Side-chain requirements of a minibinder directed at YajD

The target was YajD, a putative HNH nuclease from Clostridium, possibly represented here by a single domain. Its site consisted mainly of loop residues, with a small contribution from a helix.

Target sequence: MGNRRMMECKSKNCYELTRNESGYCDLHLEEFETKEKERRKRFIERYNKENKYNKFYGSQKWKRLREYVLCRDNYLCQDCLKNNVIKEATEVHHIEKIRLAWDKRYDPDNCISLCSECHKKRDYEKR

Starting sequence of the 64-residue helical binder: MEEMRRIFKKQSWKNLRKTAQKVLRRKLGNSEEGDRAIEEFKREFSDEETFPELVEFFAEVLSS

Backbone model:
Amino acid sequence: MGNRRMMECKSKNCYELTRNESGYCDLHLEEFETKEKERRKRFIERYNKENKYNKFYGSQKWKRLREYVLCRDNYLCQDCLKNNVIKEATEVHHIEKIRLAWDKRYDPDNCISLCSECHKKRDYEKR
Amino acid sequence: MEEMRRIFKKQSWKNLRKTAQKVLRRKLGNSEEGDRAIEEFKREFSDEETFPELVEFFAEVLSS
Repeated sequence: MGNRRMMECKSKNCYELTRNESGYCDLHLEEFETKEKERRKRFIERYNKENKYNKFYGSQKWKRLREYVLCRDNYLCQDCLKNNVIKEATEVHHIEKIRLAWDKRYDPDNCISLCSECHKKRDYEKR
Repeated sequence: MEEMRRIFKKQSWKNLRKTAQKVLRRKLGNSEEGDRAIEEFKREFSDEETFPELVEFFAEVLSS
């Protein structure tokens, strides 16, 4: 068994030395386990959230809605058209981000057809 | 559609032609009939003198 280096316990205001791989002394192993559970929970929540959006954008229902919106907008960028410029739409943009308004993800009134440039512009302005 | 014609007339011929071709392709889909129609479009609107006809044709495309 090789010598493990002693280090100070990571718990706030704890000055105990430990050889535990966690960096917490035996008195604070429960604090370590709690923090590890919270980190794991946040990772799982983030993964589930991103997987939900990937499933949505890959779904046939979204693809049909996207085509409906493009046809509604005559395949023209609506922001360009508002400025009297004719440009092909290649994107369908959610006016309210579905991360903030999941219930509106299939609402055609929450969708607008845009060219790539105007799509990027709207994404930037939403910061 | 009168408003769309006014907007079309304010575009450069080059931009209107390019955009009309792209919209026409999207409406026709990917087929042999569509390919032939696109090639005919390119021949019929190859000259800037065709601008008035292009405006009317594009207006018709949007109406269909």

All structures and binding outcomes were computed predictions, unsupported by experimental measurement. Every step applied substitutions to the incumbent, the best binder up to that point.

Initially, binder Met4 and Ile7 lay against target Leu81, while binder Ile7, Phe8, Gln11 and Thr19 surrounded target Ile86. Binder Gln11 hydrogen-bonded to the target backbone at Asn84 and Ile86, as did binder Asn15 at Ile86. Binder Arg26 rested on target Tyr75, formed a salt bridge with Glu88 and bonded to the Ala89 backbone, but lay near the like charge of target Arg66.

When p.Met4Val and p.Arg26Met were applied, predicted binding weakened. No reliable complex emerged, and the starting design was kept. Valine may have fallen short of target Leu81, and methionine could not reproduce arginine's polar bonds, but the two effects were inseparable.

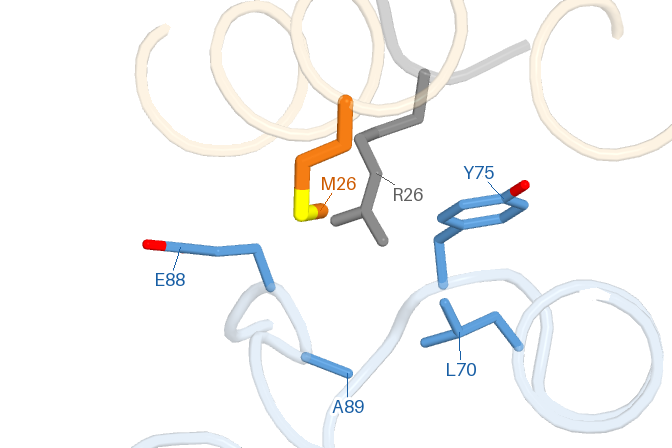
Binder p.Arg26Met beside target Tyr75, Glu88 and Ala89, with the old side chain gray, the new orange and target residues blue. Here and below, any dashes link polar atoms that lie close in one sampled model; some don't hold up in repeat predictions, and the text doesn't count them.

With p.Arg26His and p.Ser46Thr, the incumbent was roughly matched as a predicted binder and stayed in place. Histidine, in helix 2, still lay on target Tyr75 and hydrogen-bonded to Glu88, but binder Val23 and Lys27 lost their packing against Tyr75. Reduced repulsion from target Arg66 may have offset the lost interactions. Loop position 46 made no stable contact in either form.

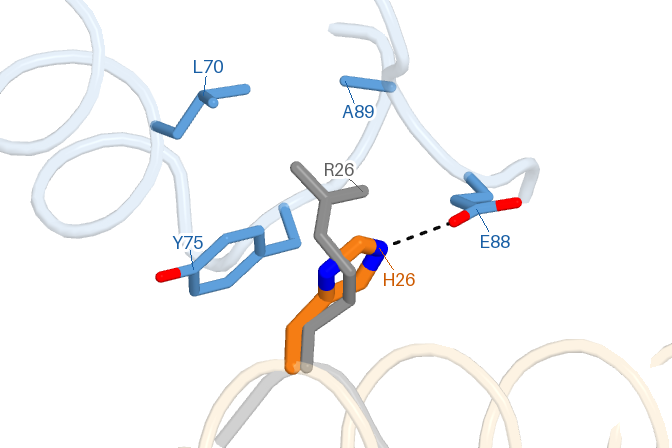
Binder p.Arg26His beside target Tyr75 and Glu88.

Had p.Glu3Lys and p.Arg26His been adopted, the target would have been held about equally tightly, according to the prediction. Histidine behaved as before, and binder Lys22 gained a salt bridge to target Glu88, while position 3 in helix 1 remained outside the interface. Neither substitution was kept.

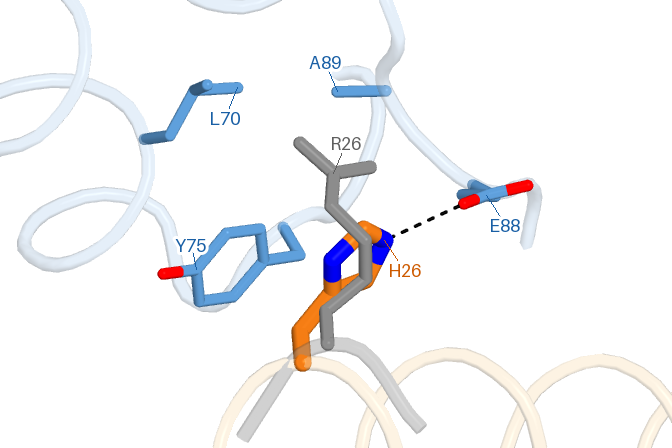
Binder p.Arg26His with target Leu70, Tyr75 and Glu88.

For p.Gln11Met with p.Arg26Lys, computed affinity diminished, and the binder could not be placed with confidence. Lysine conserved the charge but lacked arginine's broad hydrogen-bonding group. Methionine removed the loop amide that had bonded to the target backbone, so either change could have been responsible.

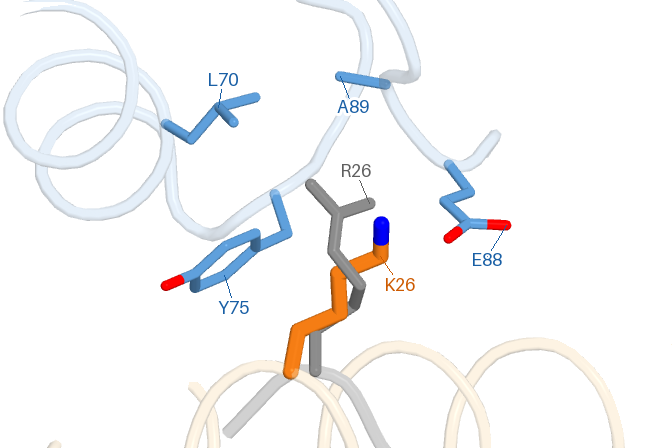
Binder p.Arg26Lys near target Tyr75, Glu88 and Ala89.

Once p.Arg26His and p.Ser64Met were made, predicted binding improved greatly, and this variant became the incumbent. Histidine again replaced the salt bridge to target Glu88 with a hydrogen bond, and binder Lys22 supplied the ion pair. Binder Val23 and Lys27 left target Tyr75, Lys27 now bonding to target Asn74, and binder Phe58 met target Ile86. Terminal residue 64 made no lasting contact before or after. Since histidine had brought no gain in earlier pairings, methionine may have acted indirectly, although the contacts did not show how.

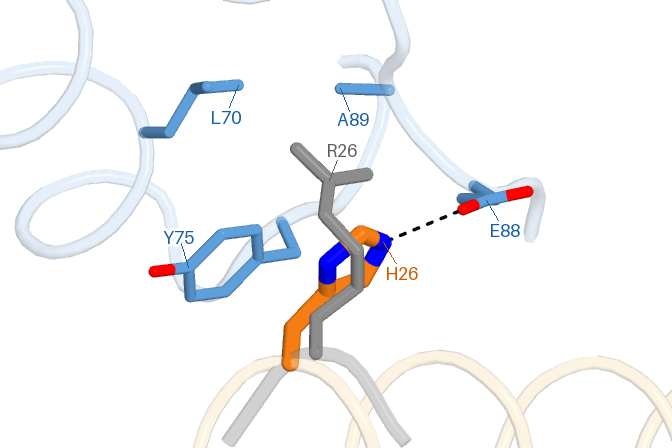
Binder p.Arg26His among target Leu70, Tyr75, Glu88 and Ala89.

When p.Phe8Met and p.Leu62Phe were applied, the modelled interaction weakened. Binder Met8 still touched target Ile86, and Phe62 in helix 4 reached target Leu76 as well as Asn74, but binder Lys27 lost its bond to Asn74. The added contact apparently did not repay the loss of that bond or of the ring at position 8.

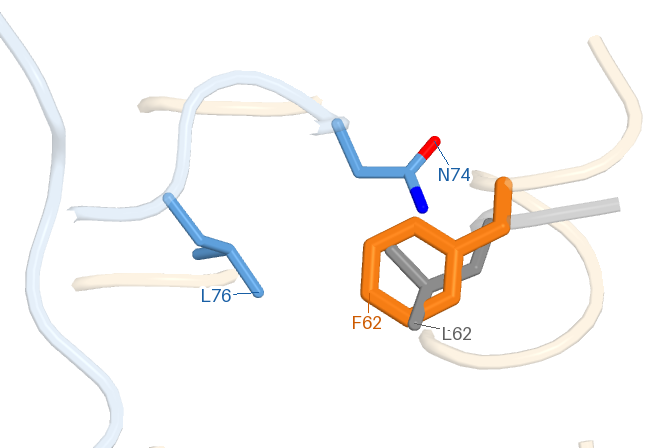
Binder p.Leu62Phe beside target Asn74 and Leu76.

Against p.Lys22Leu with p.Lys27Gly, the incumbent remained by far the better predicted binder. The variant had no dependable binding mode. Leucine could not form the salt bridge to target Glu88, while glycine removed the side chain that had reached target Asn74 and may have loosened helix 2.

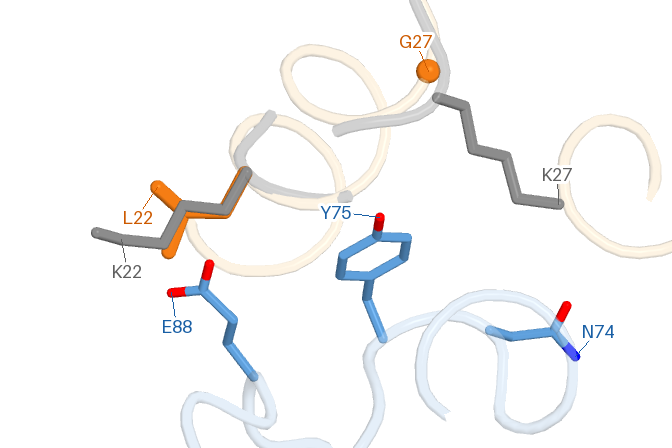
Binder p.Lys22Leu and p.Lys27Gly with target Asn74, Tyr75 and Glu88.

With p.Thr19Val and p.Glu44Arg, the target was expected to be held more tightly, and both were carried forward. Valine kept threonine's contacts with target Ile86 and Lys87, although binder Phe58 lost its own with Ile86. Exchanging a hydroxyl for a methyl plausibly suited this nonpolar patch without adding bulk. Position 44 in helix 3 never engaged the target steadily, but an indirect contribution could not be excluded.

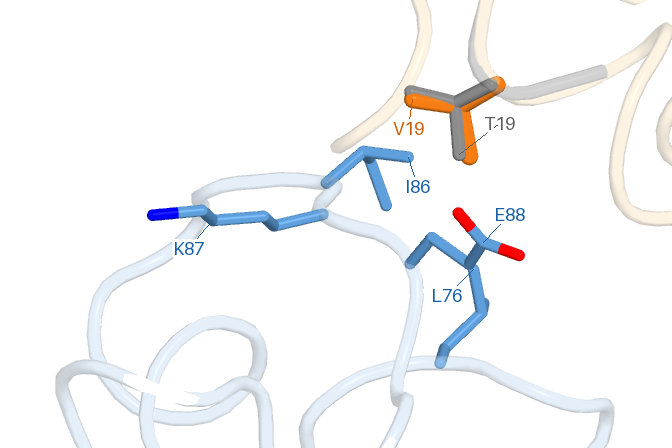
Binder p.Thr19Val near target Leu76, Ile86 and Lys87.

For p.Gln11Ala with p.Val19Ile, computed affinity fell sharply, and no convincing complex formed. Alanine could not supply glutamine's bonds to the target backbone, and the larger isoleucine may have crowded target Ile86 and Lys87.

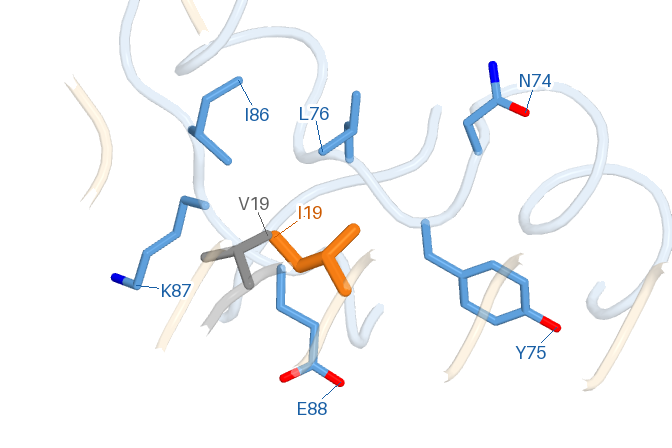
Binder p.Val19Ile near target Leu76, Ile86 and Lys87.

Once p.Val19Tyr and p.His26Met were made, predicted binding was severely compromised. Tyrosine extended valine's contacts to target Glu88, while methionine lay against Tyr75 and Glu88 without histidine's hydrogen bond. Binder Gln11 and Asn15 both lost their bonds to the backbone of target Ile86, suggesting that the bulky ring had displaced the binder from this loop.

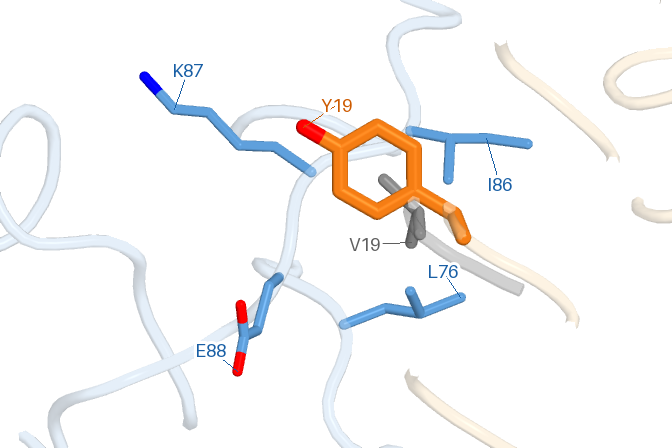
Binder p.Val19Tyr beside target Ile86, Lys87 and Glu88.

When p.Gln11Tyr and p.Leu62Val were applied, modelled binding weakened greatly, leaving the binder's placement uncertain. Tyrosine probably could not fit where glutamine had met the target backbone, and valine offered less reach toward target Asn74.

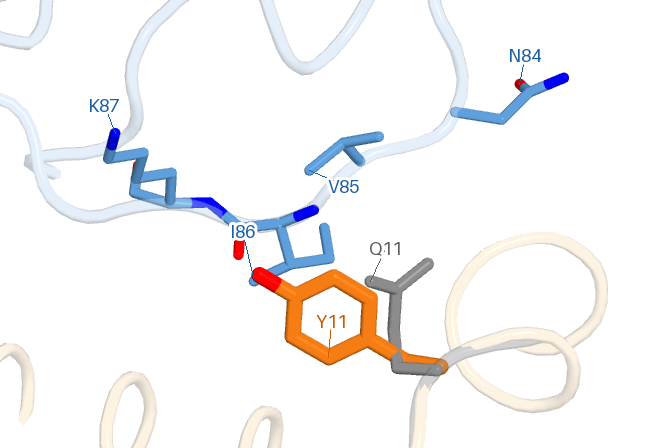
Binder p.Gln11Tyr, overlaid on the earlier design's pose, with target Asn84, Val85, Ile86 and Lys87.

Compared with p.Gln11Leu and p.His26Ile, the incumbent was predicted to be much the better binder. No trustworthy arrangement was found for the variant. Both substitutions replaced polar groups with hydrocarbon, presumably depriving the target backbone and target Glu88 of hydrogen-bonding partners.

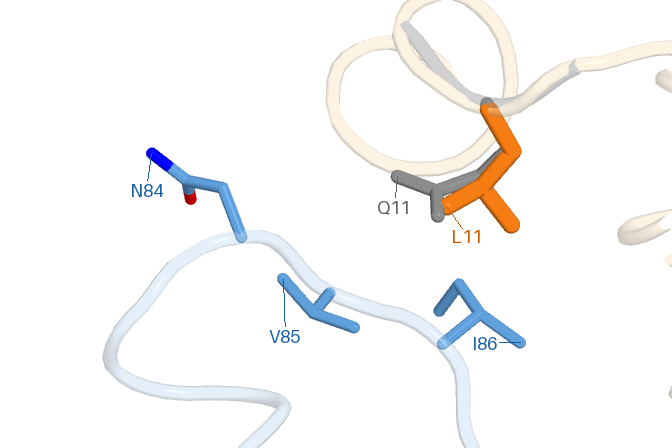
Binder p.Gln11Leu, overlaid on the earlier design's pose, with target Asn84, Val85 and Ile86.

Had p.Lys22Tyr and p.His26Val been adopted, the predicted hold on the target would have been weaker. Tyrosine touched target Glu88 and bonded to the Ala89 backbone, and valine still met Tyr75. However, Glu88 lost both its salt bridge and its hydrogen bond, and binder Lys27 released target Asn74. New packing from binder Val19 seemed poor compensation for the Glu88 carboxylate.

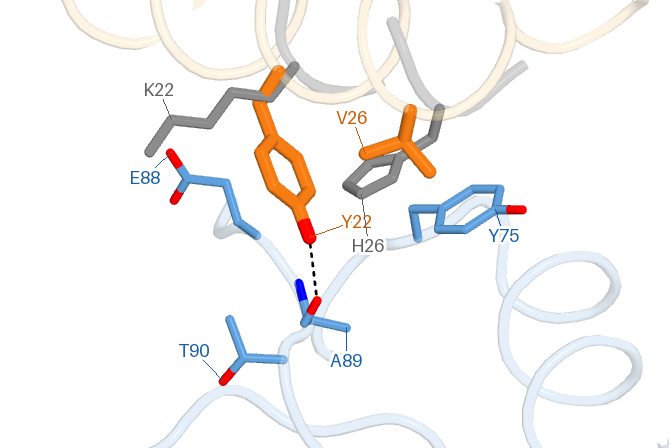
Binder p.Lys22Tyr and p.His26Val with target Tyr75, Glu88 and Ala89.

For p.Lys10Gln with p.Thr50Val, computed affinity improved, giving a new incumbent. Glutamine in helix 1 grazed target Asn84, where lysine had made no stable contact, and binder Phe58 returned to target Ile86. Loop position 50 stayed outside the interface. These modest changes did not establish which substitution helped.

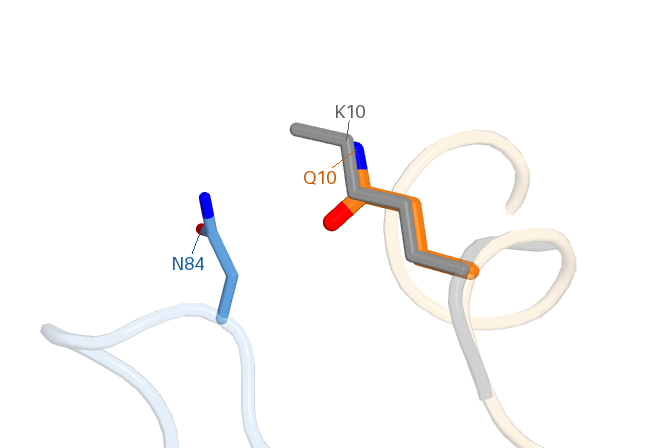
Binder p.Lys10Gln beside target Asn84.

Once p.Leu16Asp and p.Val23Asp were made, predicted binding was badly compromised, with no well-defined complex. The original residues had only brushed the target, Leu16 at Ile86 and Val23 at Asn74, Tyr75 and Leu76. Aspartate is costly to bury and a poor helix former, so it may have disturbed helix 2 itself.

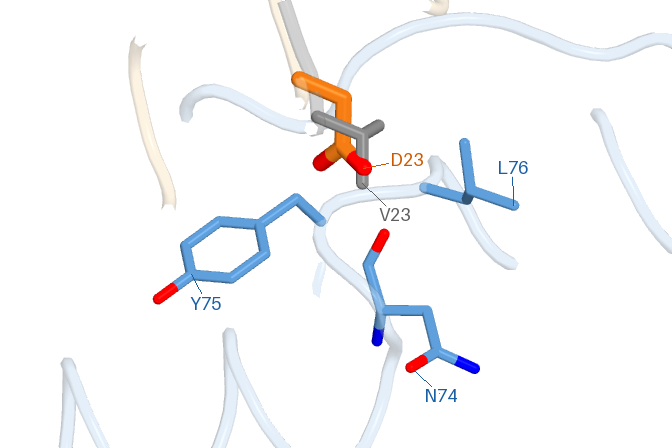
Binder p.Val23Asp, overlaid on the earlier design's pose, with target Asn74, Tyr75 and Leu76.

When p.Gln10Val and p.Gln11Ser were applied, the modelled interaction weakened. Valine gave up the light contact with target Asn84, and serine, apparently too short to bond to the target backbone, merely grazed Ile86. Binder Val19 also lost its packing against target Lys87, and binder Phe58 against Ile86.

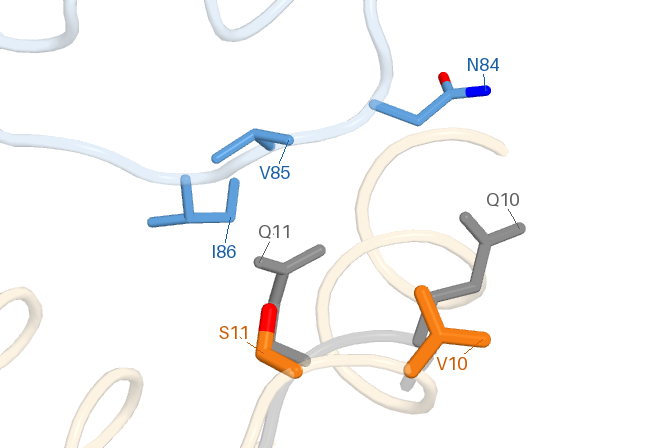
Binder p.Gln11Ser and p.Gln10Val with target Asn84, Val85 and Ile86.

Against p.Ile7Val with p.Leu16Glu, the incumbent was the far stronger predicted binder, and this step yielded no reliable complex. Valine shortened a side chain that had spanned target Leu81, Asn84 and Ile86. Glutamate again put a charge at position 16, probably in unsuitably nonpolar surroundings.

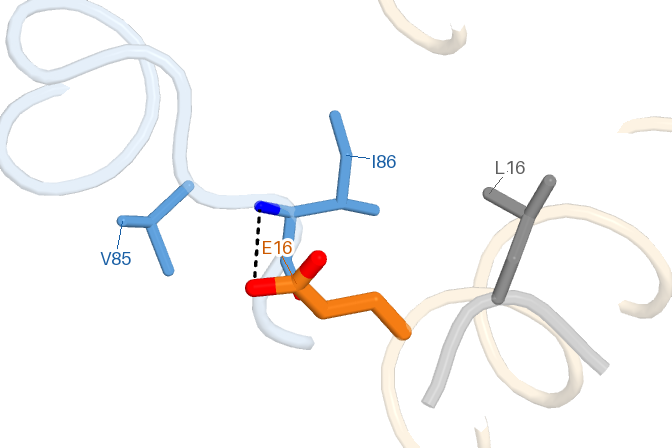
Binder p.Leu16Glu near target Val85 and Ile86.

The best design overall carried p.Lys10Gln, p.Thr19Val, p.Arg26His, p.Glu44Arg, p.Thr50Val and p.Ser64Met. Its interface was modelled with confidence, and it was predicted to bind far better than the starting design.

Final sequence: MEEMRRIFKQQSWKNLRKVAQKVLRHKLGNSEEGDRAIEEFKRRFSDEEVFPELVEFFAEVLSM

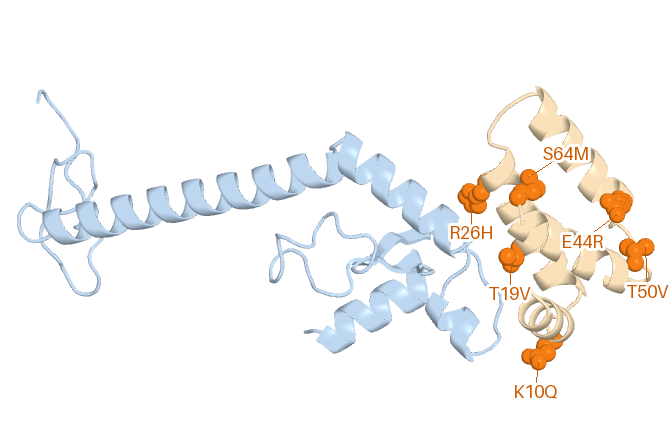
The final complex, with the target pale blue, the binder pale orange and side chains differing from the start as orange spheres.

The predictions favored a binder that enclosed target Ile86 with nonpolar side chains, namely Ile7, Phe8, Phe58 and a compact Val19, flanked by Met4 on target Leu81 and Leu62 on target Asn74. They also favored amides at binder positions 11 and 15 to bond to the target backbone, and polar partners for target Glu88: a positive Lys22 and a His26 that also rested on target Tyr75. They disfavored variants that replaced binder Gln11, enlarged Val19, stripped target Glu88 of its polar partners or placed acids at binder positions 16 and 23. Because substitutions were always paired, these preferences for individual positions remained inferences.